Student: The target is a DUF3349 domain-containing protein from Corynebacterium, possibly just one domain: MNKDFFSWVEEYLADGDWPSLYDVYRFFGYDPFAPTREEIAASINAIFATGKLKIMLVNPVIKKVFTPGEADVEEVIEEVASQDPDFSMMAYFIDVIKD

The starting minibinder is: SLVKAHARNVKILEDMVKAGGYTEKEKQELIGRIEKPISFNEGLYAASGDEEFNRLVQKLKRIHKAAEKLN

This is the structural model for those sequences.
Amino acid sequence: MNKDFFSWVEEYLADGDWPSLYDVYRFFGYDPFAPTREEIAASINAIFATGKLKIMLVNPVIKKVFTPGEADVEEVIEEVASQDPDFSMMAYFIDVIKD
Amino acid sequence: SLVKAHARNVKILEDMVKAGGYTEKEKQELIGRIEKPISFNEGLYAASGDEEFNRLVQKLKRIHKAAEKLN
């Protein structure tokens, strides 16, 4: 039985975990070590289209949050696409927007 | 949590090494894929002081050593 994307994210969060962009690529059936730019764009748009999820960039230097309606989506896509694909596993995580 | 997410990433890499069956090119790619989170988690440990990231560094170093021994 196919699982709804938002419900799948919620399962990670209920377990105290954060799905990464790596996990999102796998959910959509993309190669997480070699997603195309189009696949990256589709994944980021799917996250923001929920209206309920944010993307967090968390590395040793910075913590940055990208929310729908505030973030320049194209800039987020370009930033991710320009980086080593392995970075999606290490630095970009998904969480629910708190009201 | 951040440490739980990184622990799961380490498990993914561990399972990849255990699976084996790689060409030499694939082995070198996997080794490089393990080396990146070592440096990344060292950075998280230094920035946070959370010993859990240091435990992940040690586990990754063991996984890295195992990957270097792949045929």
């Amino acid at each position: 039985m196919n699982k709804d994307f938002f419900s799948w994210v919620e399962e990670y969060l209920a377990d105290g975990d954060w799905p990464s962009l790596y996990d999102v690529y796998r959910f959509f059936g993309y190669d997480p070590f070699a997603p195309t730019r189009e696949e990256i764009a589709a994944s980021i748009n799917a996250i923001f289209a929920t209206g309920k999820l944010k993307i967090m960039l968390v590395n040793p230097v910075i913590k940055k949050v990208f929310t729908p309606g505030e973030a320049d989506v194209e800039e987020v896509i370009e930033e991710v696409a320009s980086q080593d694909p392995d970075f999606s596993m290490m630095a970009y995580f998904i969480d629910v927007i708190k009201d | 949590s951040l440490v739980k997410a990184h622990a799961r990433n380490v498990k993914i890499l561990e399972d990849m090494v255990k699976a084996g069956g790689y060409t030499e090119k694939e082995k070198q790619e996997l080794i490089g894929r393990i080396e990146k989170p070592i440096s990344f988690n060292e950075g998280l440990y230094a920035a946070s002081g959370d010993e859990e990231f240091n435990r992940l560094v040690q586990k990754l170093k063991r996984i890295h050593k195992a990957a270097e021994k792949l045929n």

Where does it sit?

Tutor: Its first two helices cover a target surface combining nonpolar residues (W18, F33, P60, M89, M90, F93) with acidic ones (D15, D17, D23, D84, D86). All structures and binding effects here are computed predictions, not measurements.

Student: Binder A47, in helix 2, touches target P60. Would A47K be a gain or a loss for binding?

Tutor: A large predicted loss. The mutant has no reliable placement, perhaps because a long, charged lysine suits this nonpolar contact poorly.

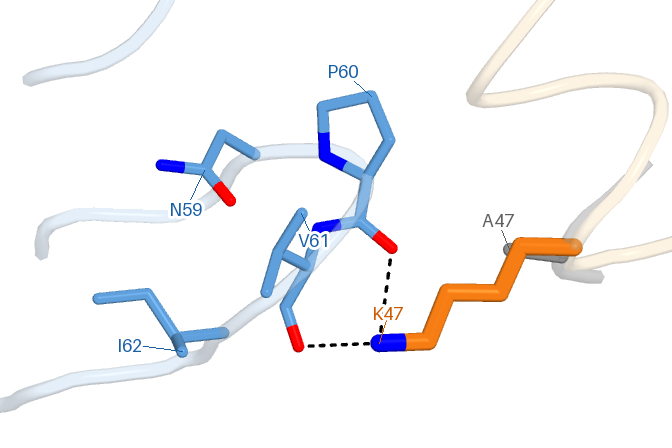
A47K near target N59, P60, V61 and I62, with the old side chain gray, the new orange and the target blue. Throughout, dashed lines are the polar contacts of just the one model drawn; only those that persist from model to model count as bonds in the text.

Student: Binder L13, in helix 1, has no lasting target contact. What happens with L13F?

Tutor: Predicted binding improves, making this the incumbent, the best design so far. The larger ring reaches target M89, probably burying more nonpolar surface.

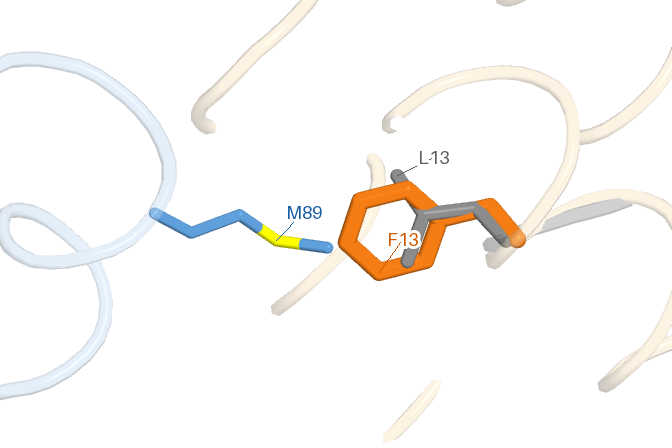
L13F beside target M89.

Student: Binder H6 lies against target M90 and F93 and hydrogen-bonds to M90's backbone. How does H6Q fare against the incumbent?

Tutor: It fares worse in the model. Glutamine keeps the hydrogen bond but loses both packing contacts, suggesting that the flat ring matters. Binder F40 also leaves target P60.

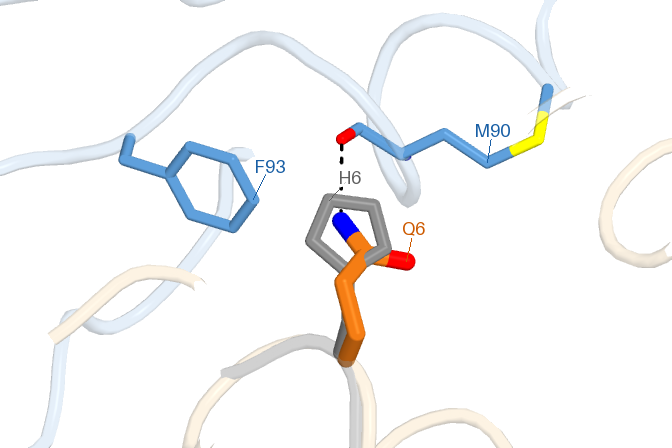
H6Q beside target M90 and F93.

Student: Binder P37, in helix 2, touches target M90. Would P37M make binding worse or better?

Tutor: Better, by prediction, so it stays. Methionine still meets M90, and binder F13 now reaches target F33. Replacing proline may also steady the helix.

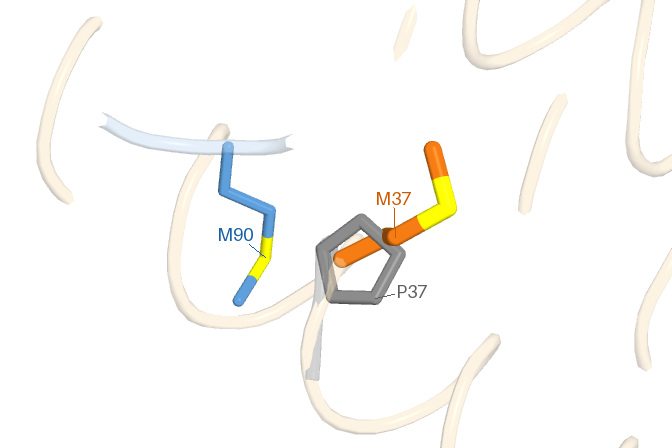
P37M beside target M90.

Student: Binder R33 touches target F33 and D86, forming a salt bridge with the latter; binder K25 and L56 make no lasting contact. Are K25A, R33H and L56M together a gain or a loss?

Tutor: A predicted gain, and all three carry forward. Histidine keeps both neighbors, now hydrogen-bonding to D86, while binder K36 settles against target D84. The other two remain off the interface, but no single mutation can be credited.

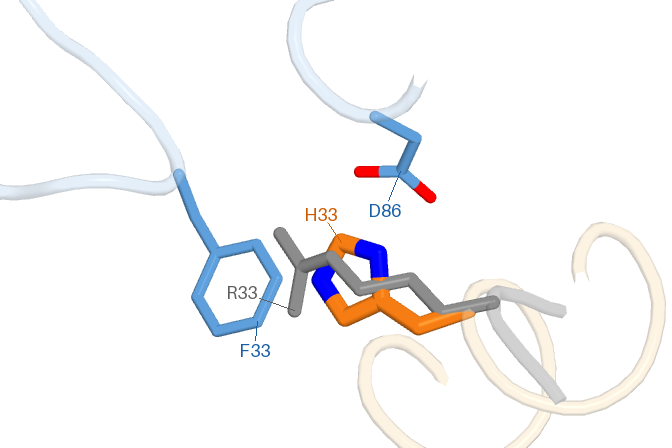
R33H beside target F33 and D86.

Student: Binder A19, in helix 1, has no steady partner. What happens with A19K?

Tutor: Predicted binding stays about level, and the incumbent stands. Lysine finds no partner either, which probably explains it.

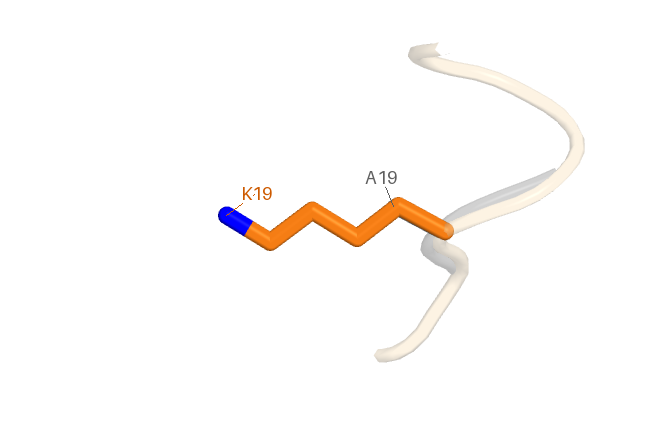
A19K, with no target residue near enough to draw.

Student: Binder N9 rests against target M89 and hydrogen-bonds to its backbone. How does N9D fare?

Tutor: Far worse in the model, with no dependable binding arrangement. Aspartate lacks asparagine's hydrogen-bond donor and brings negative charge to an acidic target; either could be responsible.

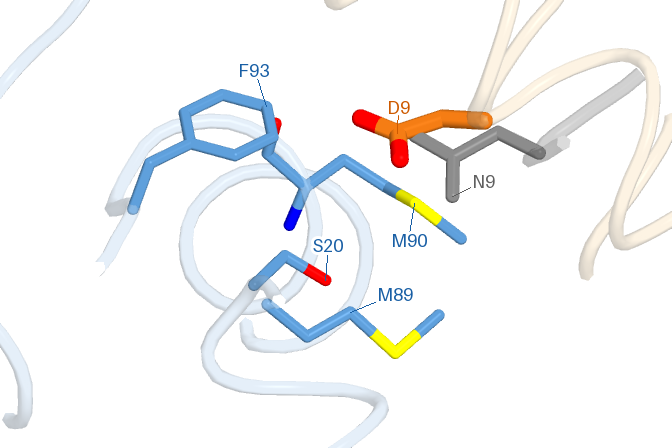
N9D near target S20, M89, M90 and F93.

Student: Binder L2 touches target W18, V58 and F93, binder M16 touches target F33, and binder L44 touches target P60. Would L2F, M16Q and L44M together make binding worse or better?

Tutor: Much worse, by prediction. F2 and M44 keep their contacts, adding target P60 and N59 respectively, but Q16 leaves F33 and only grazes target Y22. That lost nonpolar contact is a suspect, though the mutations are not separated.

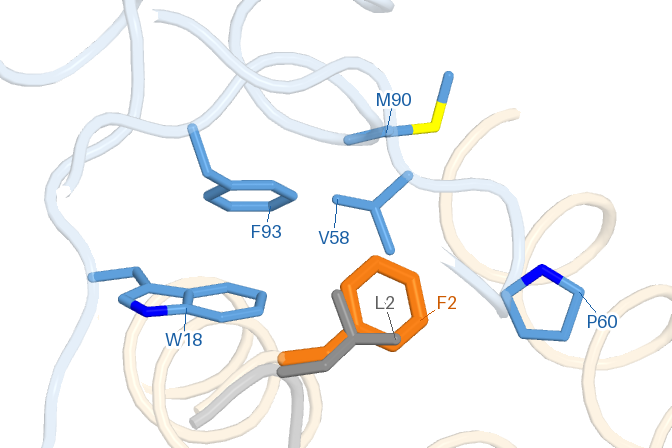
L2F among target W18, V58, P60, M90 and F93.

Student: Binder A5 touches target F93, and its backbone hydrogen-bonds to target D17. Is A5F a gain or a loss?

Tutor: A large predicted loss, leaving the binder's position uncertain. The helix probably lies too close to the target here to admit a ring.

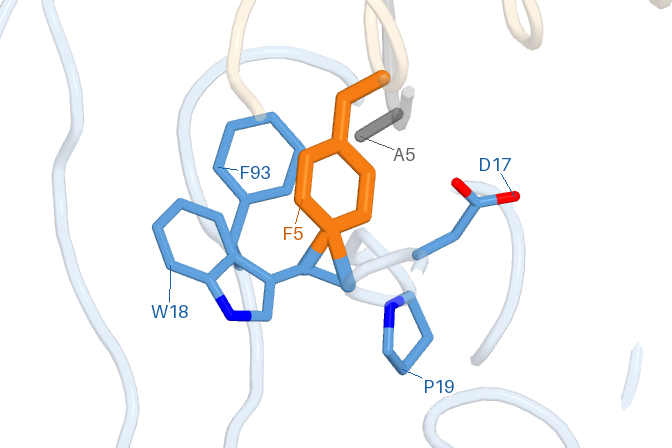
A5F near target D17, W18, P19 and F93.

Student: Binder K4 touches target D17 and binds D15 through a salt bridge and a bond to its backbone. Binder H6 and N9 hold the backbone of target M90 and M89. What happens with K4E, H6F and N9D?

Tutor: Predicted binding deteriorates sharply, and no convincing complex emerges. Glutamate could repel D15, and phenylalanine cannot make histidine's hydrogen bond, but N9D alone is already a large loss, so neither can be judged.

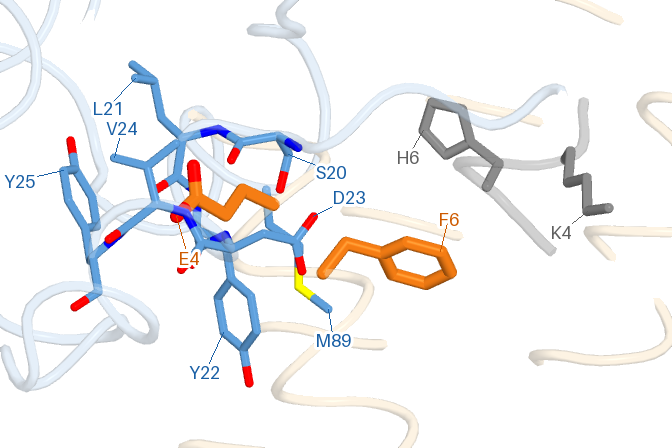
K4E and H6F laid onto the earlier design's pose, with target S20 through Y25 and M89.

Student: Binder R8 touches target Y12, bonds to W18's backbone and forms salt bridges with D17 and D23. Binder K36 pairs with target D84 and D86, and binder A5 sits against target F93. How does the mutant with A5N, R8V and K36Y fare?

Tutor: Far worse in the model, without a trustworthy placement. Removing positive charge from both acidic patches is a plausible cause, as is crowding at position 5.

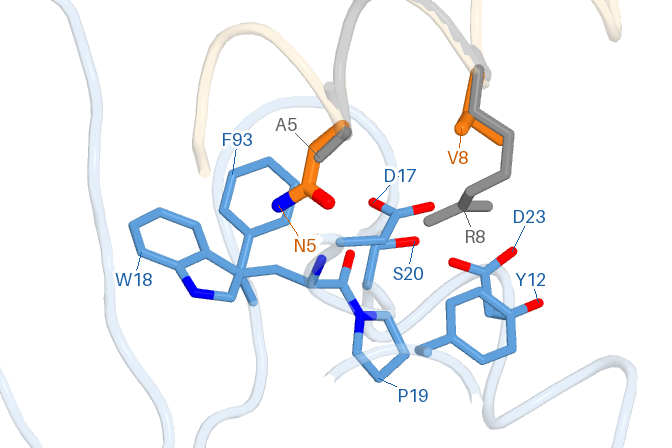
R8V and A5N laid onto the earlier design's pose, with target Y12, D17, W18, P19, S20, D23 and F93.

Student: Binder T23, in a loop, and N41, in helix 2, lack steady contacts, while A47 touches target P60. Would T23S, N41V and A47V make binding worse or better?

Tutor: Better, by prediction, giving a new incumbent. Only V47 meets the target, still at P60. A compact nonpolar side chain may fit where lysine does not, although the other mutations could contribute.

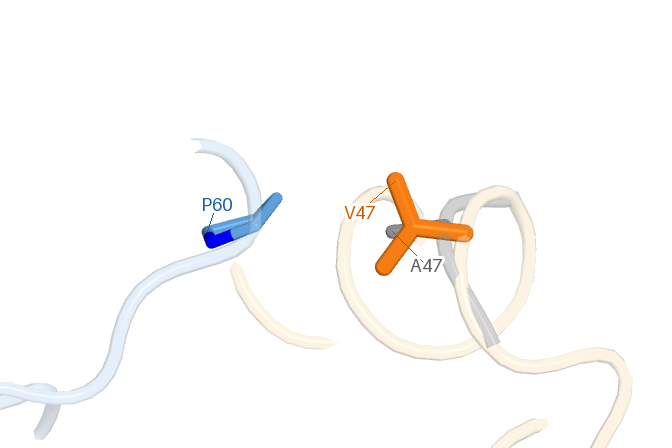
A47V beside target P60.

Student: Binder M37 now touches target M89 and M90, binder H6 meets target M90 and F93, and binder H64 has no steady partner. Are H6Q, M37L and H64K a gain or a loss?

Tutor: A predicted loss. Q6 again keeps only its hydrogen bond, L37 loses M89, and K64 stays off the interface. H6Q is unfavorable alone, so it may account for this.

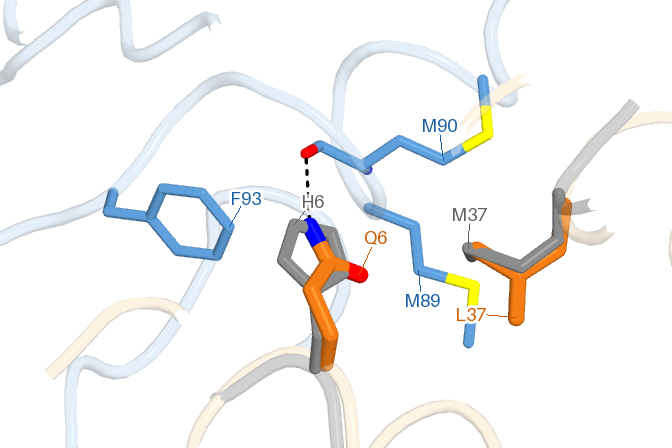
H6Q and M37L near target M89, M90 and F93.

Student: Binder H33 touches target F33 and hydrogen-bonds to target D86. What happens with H33Y?

Tutor: Predicted binding deteriorates greatly. Tyrosine touches both residues but loses the hydrogen bond, and binder K36 loses its D86 salt bridge and its packing against target D84 and D86. The bulkier ring seems to disturb that polar network.

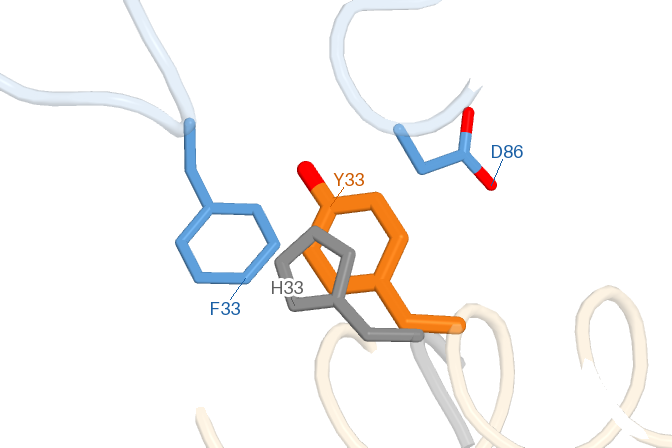
H33Y beside target F33 and D86.

Student: Binder L2 nestles against target W18, V58 and F93, binder F13 against target F33 and M89, and binder H33 against target F33 and D86. How do L2Q, F13Y and H33D fare together?

Tutor: Far worse in the model, with no well-defined complex. Two nonpolar contacts become more polar and an acid faces D86; any of these might be to blame.

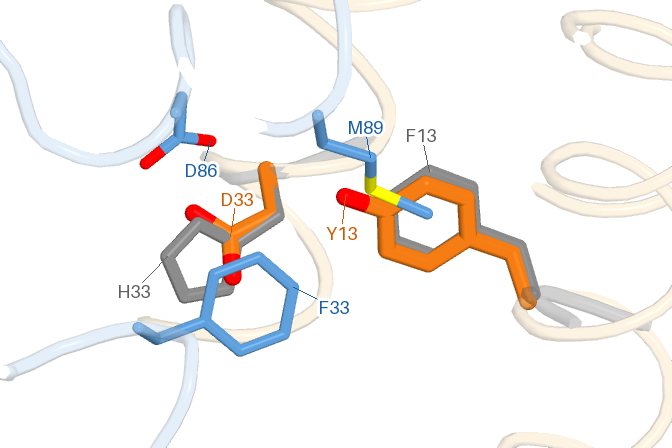
H33D and F13Y laid onto the earlier design's pose, with target F33, D86 and M89.

Student: Binder F40 touches target N59, P60, F87, M90 and A91. Binder L2 meets target W18, V58 and F93, and binder K36 bridges target D84 and D86. Would L2I, K36N and F40W make binding worse or better?

Tutor: Worse, by prediction. I2 trades F93 for P60, N36 replaces the salt bridges with a hydrogen bond to D86, and W40 loses P60 while bonding to M90's backbone. The lost charge pairing may matter, but nothing isolates it.

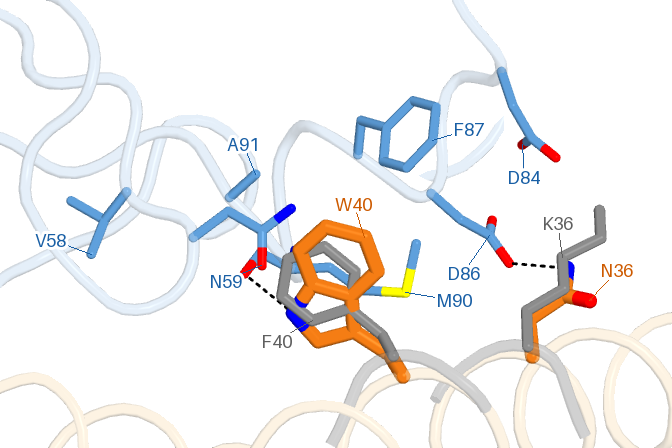
F40W and K36N near target V58, N59, D84, D86, F87, M90 and A91.

Student: Which design is best overall?

Tutor: The incumbent carrying L13F, T23S, K25A, R33H, P37M, N41V, A47V and L56M. Its modelled interface is confident, and it is predicted to bind far better than the start: SLVKAHARNVKIFEDMVKAGGYSEAEKQELIGHIEKMISFVEGLYAVSGDEEFNRMVQKLKRIHKAAEKLN

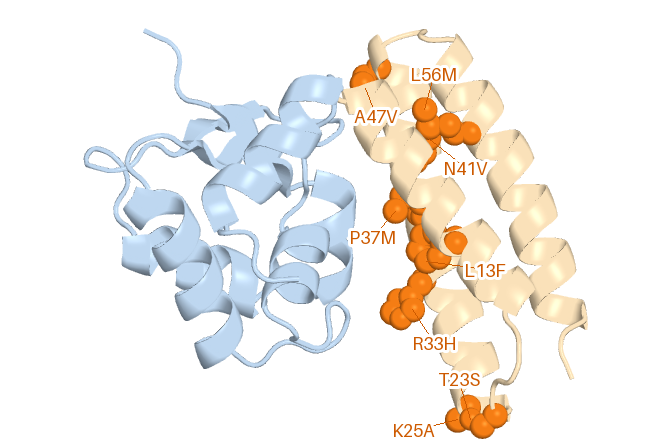
The final complex, with the target pale blue, the binder pale orange and the changed side chains as orange spheres.

Student: What does this target want from a binder?

Tutor: The predictions favor nonpolar coverage around target F33, M89 and M90, with binder F13 and M37 each supported by a single mutation. Binder L2, I12, M16, F40, L44 and V47 extend that coverage across the site. They also favor a small residue at binder position 5, and H6 and N9 bonding to the target's backbone.

The target's acids appear to want positive or hydrogen-bonding partners: binder K4 near target D15, R8 at D17 and D23, and H33 and K36 around D84 and D86. Support for the lysines and arginine comes only from contacts and combined mutations. The predictions argue against bulky rings at binder positions 5 and 33, glutamine at 6, aspartate at 9 and lysine at 47.